# A nanobody interface with RGI00528

The target was uncultured bacterium extrachromosomal DNA RGI00528.

Target sequence: MKMEFIFDEEKLKQEGYTADACLNVIRKHFAKFNSPTIRETRQGFFEGAENDRGAFGSTTFLPHTKWFLKVIKEWYWYVDEGDGEGEQKEDGLKAFYEVKTGVY

Starting nanobody, numbered sequentially rather than by an antibody scheme: QVQLVESGGGLVQAEGSLRLSCLVSGDVDNIFMVGWYRQAPGKQREFVARILLFGKIRYADSVRGRFTISKDNSKKTLYLQMGSLQPEDTAVYYCRLSSSGEYWGQGTQVTVSS

Folding the sequences together gives this model.
């Protein structure tokens, strides 16, 4: 399973954050699972094994923080649901807003 | 501890209907996926339906239009309404929950006779 975070640089500046500071929250969150299989292979792109699904799934708290929706530009989940279609790219922001508003 | 218990399976005639239930007990945080899978004798377990992320629903092509996944958060229960059942739908049906951990039920048998 993989997850990608792309921040809006202008919104980061407006809020007084850096991309690295925001990513540190996410890095610390993954570190709580004490999993050597989750790696940040490039800035804001995390890769893990099958047994890391719970760690990635627990990031659903992020849209409920005071900062995440203010500065996030794109948020992707790369998930293999075991349906024979392999790993699929899911838009986490689109999914969040489609459920919240009931339209999309 | 989190436990998933399926119920509602049984023997039904072709073109019949069944409603499966999956009761979730225990403390569960950060649920991002709930779903139904099935395994017929001699086959690999296959995806049936799921609710992913914040509520996005997906069905396997073989069940789309015949099955409906839903949940009732107040009852901590996941449902699968199965209609227009065919002998090919005969399998053990499992519920799955993904959160900070991965959980499976023990399964409920569905048998569709001609």
């Amino acid at each position: 399973m993989k997850m990608e975070f792309i921040f809006d640089e202008e919104k980061l500046k407006q809020e007084g954050y850096t991309a690295d500071a925001c990513l540190n929250v996410i890095r610390k969150h993954f570190a709580k699972f004490n999993s050597p299989t989750i790696r940040e292979t490039r800035q804001g792109f995390f890769e893990g094994a099958e047994n890391d699904r719970g760690a990635f799934g627990s990031t659903t708290f992020l849209p409920h923080t005071k900062w995440f929706l203010k500065v996030i530009k794109e948020w992707y989940w790369y998930v293999d649901e075991g349906d024979g279609e392999g790993e699929q790219k899911e838009d986490g922001l689109k999914a969040f807003y489609e459920v919240k508003t009931g339209v999309y | 501890q989190v436990q998933l218990v399926e119920s509602g399976g049984g023997l039904v005639q072709a073109e019949g209907s069944l409603r499966l239930s999956c009761l979730v007990s225990g403390d569960v945080d950060n649920i991002f996926m709930v779903g139904w899978y099935r395994q017929a004798p001699g086959k690999q377990r296959e995806f049936v339906a799921r609710i992913l992320l914040f509520g996005k629903i997906r069905y396997a092509d073989s069940v789309r239009g015949r099955f409906t996944i839903s949940k009732d958060n107040s009852k901590k229960t996941l449902y699968l309404q199965m209609g227009s059942l065919q002998p090919e739908d005969t399998a053990v049906y499992y519920c799955r929950l993904s959160s900070s951990g991965e959980y499976w039920g023990q399964g409920t048998q569905v048998t569709v006779s001609s």

All structures and outcomes here were computed, and none was tested experimentally.

## CDR2 and the target's helices

Step 1 changed M to E at position 33, F to Y at 54 and G to S at 101. In this event, predicted affinity decreased, and no reliable complex emerged. Binder F54 had occupied a largely hydrophobic target patch around W75 and F96. Binder M33 had grazed target R53 and E81, so glutamate may have met repulsion from E81.

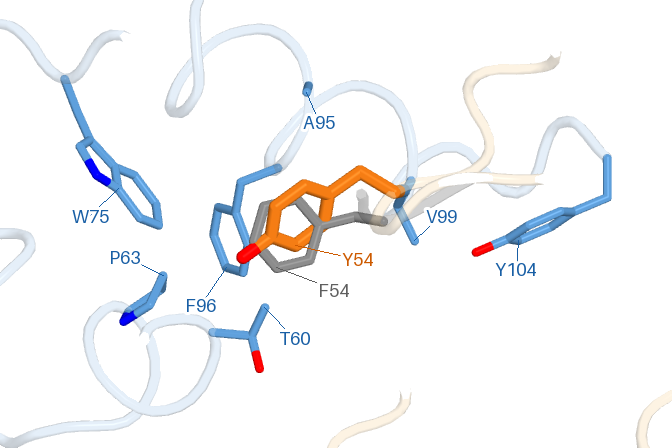
F to Y at binder position 54 near target W75 and F96, with the old side chain gray, the new orange and target residues blue. Dashes in these pictures mark polar contacts in a single prediction; the text counts only contacts that most of the models share.

Step 2 changed K to V at position 56 and S to H at 100. Predicted affinity improved over the running best, and both edits were carried forward. In CDR2, V56 exchanged a salt bridge with target E90 for nonpolar contact with target A95, plausibly extending the hydrophobic interface. In CDR3, H100 only brushed target N51 and G54.

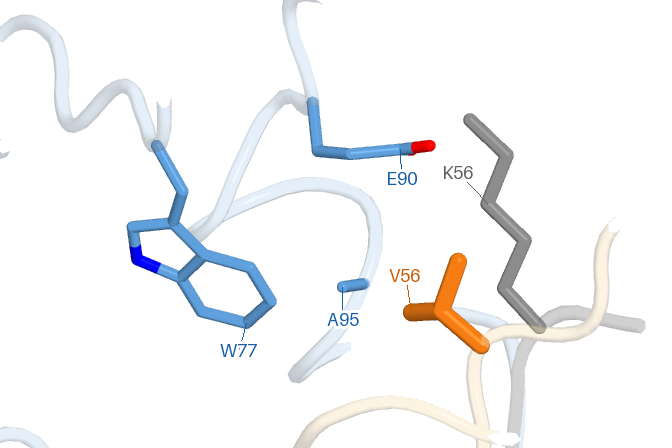
K to V at binder position 56, with target W77, E90 and A95.

Step 3 tried F to I at position 32 and R to K at 50; modelled binding dropped sharply, leaving no dependable pose. In CDR1, F32 had rested against target M1, R53, G57 and V79, while R50 in CDR2 bridged target E81 and E90. Isoleucine covers less surface, and lysine spans two carboxylates less readily.

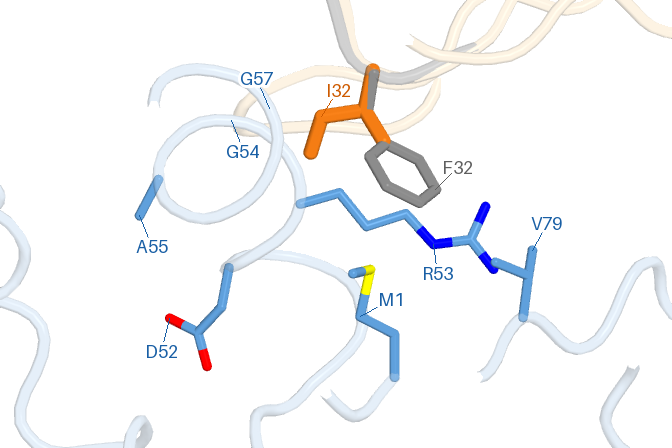
F to I at binder position 32, laid onto the earlier pose, with target M1, R53, G57 and V79.

Step 4 changed L to F at position 53, G to R at 55 and S to P at 98. With the running best as baseline, this greatly lowered predicted affinity, and placement became uncertain. Binder L53 had fitted against target G57, T60 and W77, and binder G55 lay near target V99, so larger residues may have crowded the interface.

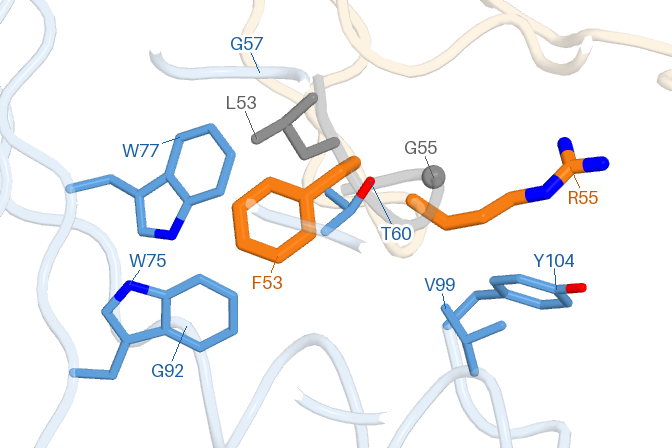
L to F at binder position 53 and G to R at 55, with target G57, T60, W77 and V99.

Step 5 changed F to L at position 54 and G to S at 101, which seemed to leave predicted affinity lower. The binder moved, and its L54 met target V99 and Y104 instead of the patch around W75, W77 and F96. Binder position 101 made no lasting contact either way, pointing tentatively to the missing ring.

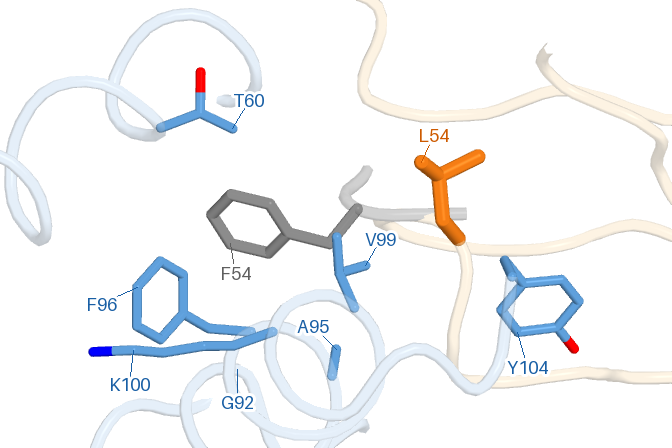
F to L at binder position 54, with target T60, F96, V99 and Y104.

## The polar contacts of the loops

Step 6 changed G to N at position 55 and S to P at 98. In this case, predicted affinity fell steeply, with no credible pose. Binder S98 had hydrogen-bonded to target R53. Proline lacks both its hydroxyl and its backbone NH, a possible cause shared with step 4, although both steps also replaced the flexible binder G55.

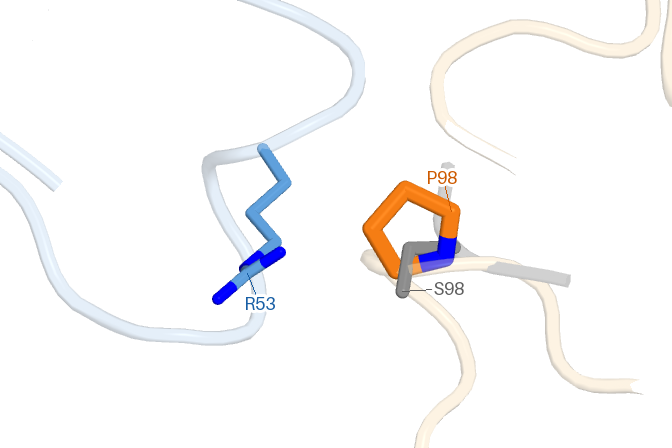
S to P at binder position 98, with target R53.

Step 7 changed N to L at position 30, I to V at 57 and L to F at 97. Predicted affinity was much diminished versus the running best, and docking was unresolved. Only binder N30 had held steady contacts, with target G54 and S58, where a small polar residue may fit better.

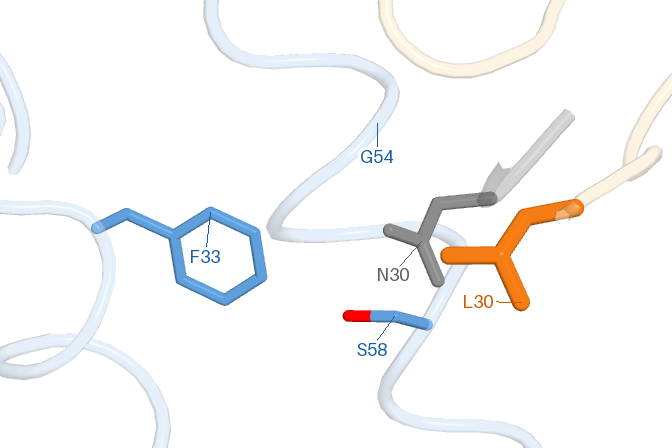
N to L at binder position 30, with target F33, G54 and S58.

Step 8 tried N to D at position 30, G to D at 55 and R to H at 58; binding dropped heavily, per the model, without a trustworthy complex. Binder R58 had formed a salt bridge with target D83 and touched Q88. Losing its charge while adding aspartates probably suited this acidic target poorly.

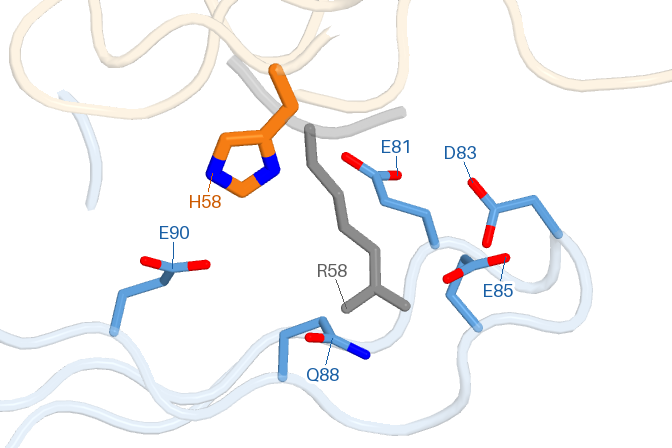
R to H at binder position 58, with target E81, D83 and Q88.

Step 9 changed only R to Y at position 58. Against the running best, this lowered predicted affinity markedly and left the pose undetermined. Tyrosine could not reproduce the salt bridge to target D83, suggesting that this acidic loop needed charge rather than bulk.

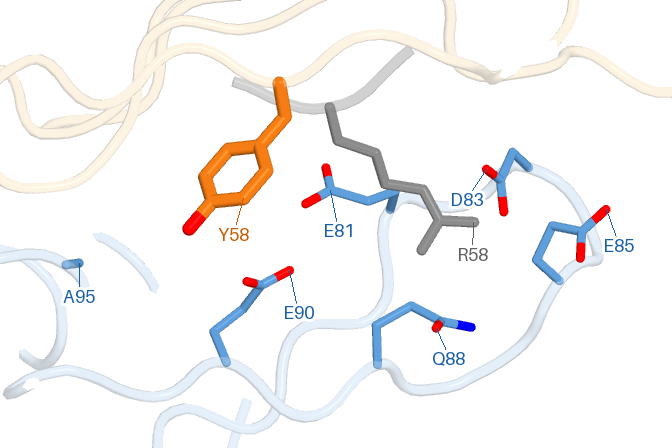
R to Y at binder position 58, with target D83, E85 and Q88.

## The hydrophobic contacts of CDR1 and CDR2

Step 10 changed F to W at position 32, V to D at 56 and H to T at 100. This appeared to leave modelled affinity lower. In an altered pose, binder W32 touched target W77 instead of V79, and binder T100 skimmed target G54. Binder D56 lost target A95 and approached target E90 and E98, making repulsion a likely contributor.

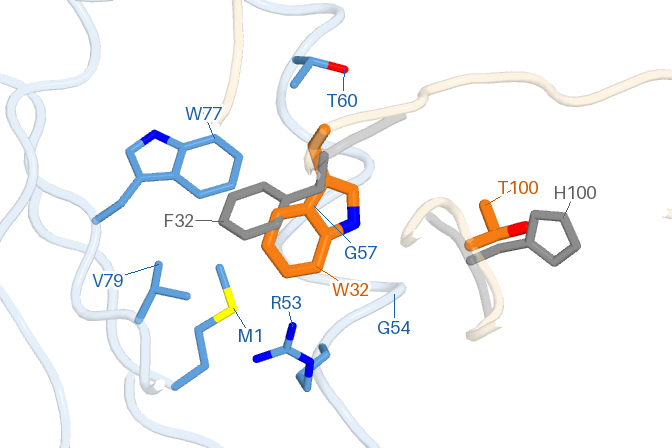
F to W at binder position 32 and H to T at 100, with target R53, G54 and W77 and the old binder laid onto the new pose.

Step 11 changed F to L at position 54, V to R at 56 and S to Y at 99. With these edits, predicted affinity decreased greatly, and no convincing pose remained. They removed the binder's ring from the hydrophobic patch and put a long, charged residue beside target A95. Tyrosine may also have disturbed binder S99's backbone hydrogen bond with target G54.

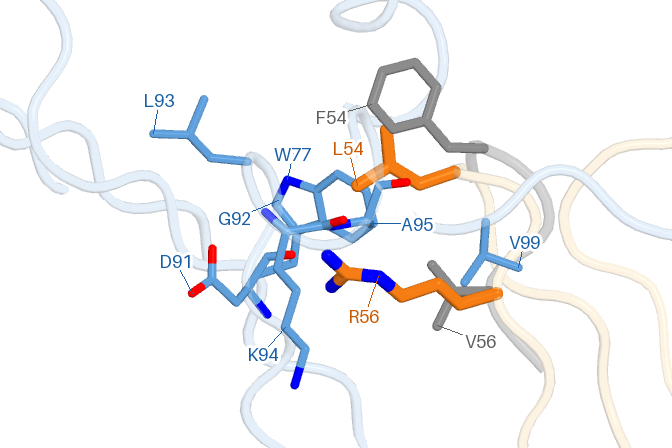
F to L at binder position 54 and V to R at 56, laid onto the earlier pose, with target W77, A95 and V99.

Step 12 changed D to P at position 29, F to Y at 54 and E to D at 102. Predicted affinity improved over the running best, and all three were retained. Binder Y54 stayed in the hydrophobic patch, trading target P63 for V99, so tyrosine alone probably did not explain step 1. Binder D102 lost the salt bridge to target R53 and remained near target E50. Binder P29 made no steady contact but may have stiffened CDR1. No single edit could be credited.

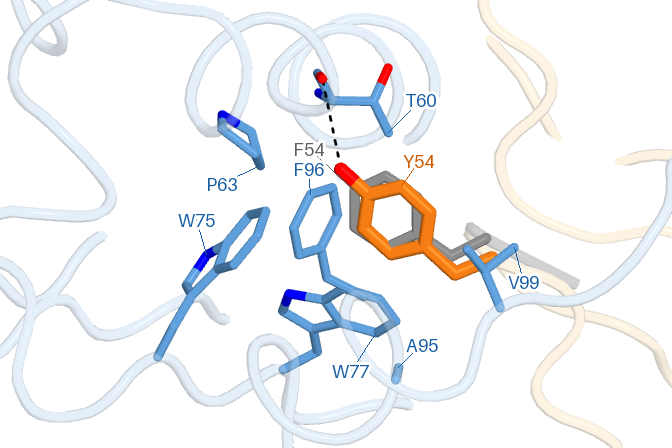
F to Y at binder position 54, with target W75, W77, F96 and V99.

Step 13 tried F to Q at position 32, V to K at 56 and R to Y at 96; computed binding dropped substantially, with no settled pose. The binder lost its ring against target R53 and V79, its valine beside target A95, and its salt bridge to target E50. Lysine had been tolerated at 56 initially, making it a weaker suspect.

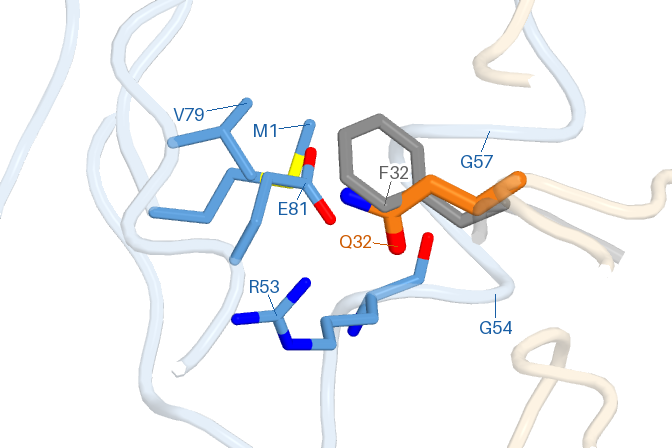
F to Q at binder position 32, with target M1, R53 and V79.

Step 14 changed L to Y at position 52, Y to P at 54 and R to K at 58. Relative to the running best, this lowered predicted affinity severely. As the binder repositioned, its Y52 added target E81 and E90, and its K58 paired with E90 instead of E81 and D83. Binder P54 reached only target V99 and Y104, echoing leucine's displacement in step 5.

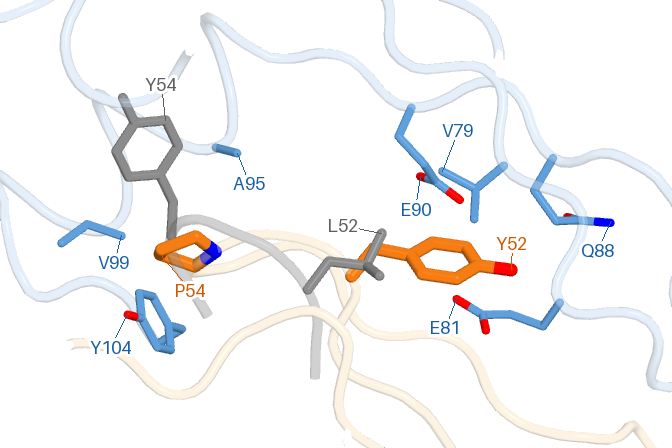
Y to P at binder position 54 and L to Y at 52, with target V79, E90, V99 and Y104.

Step 15 changed F to W at position 32 and Y to F at 54, apparently leaving predicted affinity far lower. The binder shifted, its W32 lost target M1 and V79, and its framework Y37 lost a hydrogen bond to the backbone of target E81. Phenylalanine had served at 54 before, so the bulkier tryptophan, which also accompanied movement in step 10, was the likelier cause.

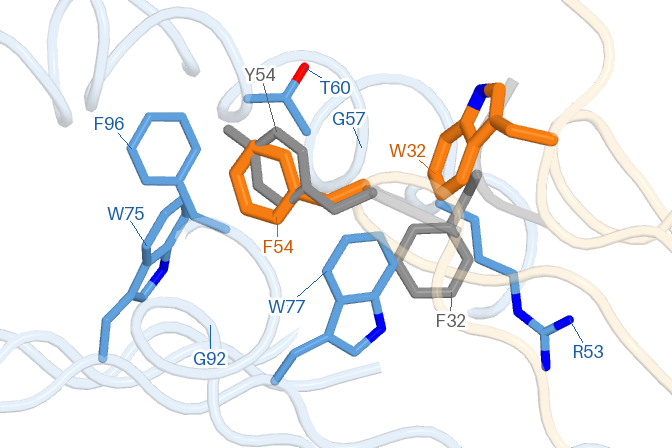
Y to F at binder position 54 and F to W at 32, with target R53, G57, W75 and F96.

## The arginines of CDR3 and CDR2

Step 16 changed only R to M at position 96. In this event, predicted affinity increased, and the edit was kept. Binder R96 had bridged to target E50 but lay close to the positive target R53. M96 made no persistent contact, while binder F32 regained target W77. Relieving repulsion may have outweighed the lost salt bridge, a benefit perhaps masked in step 13 by tyrosine's bulk or the accompanying edits.

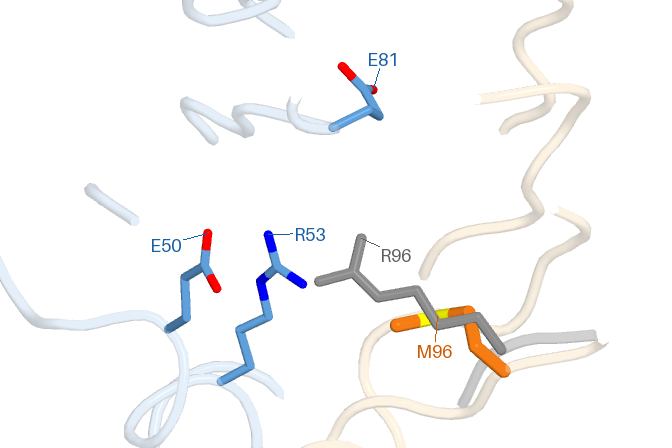
R to M at binder position 96, with target E50, R53 and E81.

Step 17 changed only R to Q at position 58. Predicted affinity was greatly diminished versus the running best, and no reliable pose was found. Neutral glutamine could not replace the salt bridges to target E81 and D83, consistent with step 9.

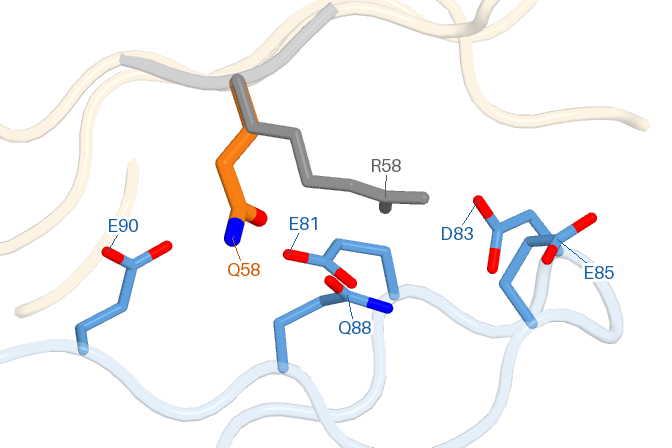
R to Q at binder position 58, laid onto the earlier pose, with target E81, D83 and Q88.

## What the target wants

The best design came from step 16 and carried P29, Y54, V56, M96, H100 and D102. Its predicted binding was far better than the start's, with a confidently modelled interface.

Final sequence: QVQLVESGGGLVQAEGSLRLSCLVSGDVPNIFMVGWYRQAPGKQREFVARILLYGVIRYADSVRGRFTISKDNSKKTLYLQMGSLQPEDTAVYYCMLSSHGDYWGQGTQVTVSS

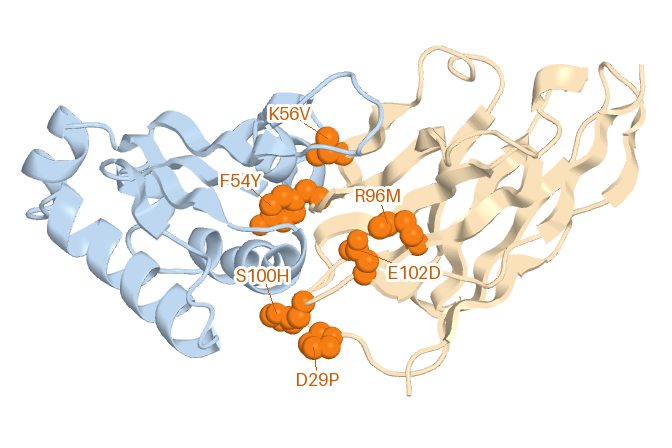
The final complex, with the target pale blue, the binder pale orange and side chains differing from the start as orange spheres.

Edits made singly gave the firmest evidence: the predictions favored binder R58 against target E81 and D83, and neutral methionine over arginine at binder position 96, near target R53.

Grouped edits suggested keeping an aromatic ring at binder position 54 against target W75, W77 and F96, phenylalanine at 32 against target R53 and V79, and leucines at 52 and 53 beside target W77. They also favored a small hydrophobic residue at binder position 56, R50 for target E81 and E90, and N30, S98 and S99 along the target helix spanning R53 to S58.

The predictions argued against neutralizing binder R58 and, less conclusively, against acid at 56, proline at 54 or 98, tryptophan at 32 and replacing G55.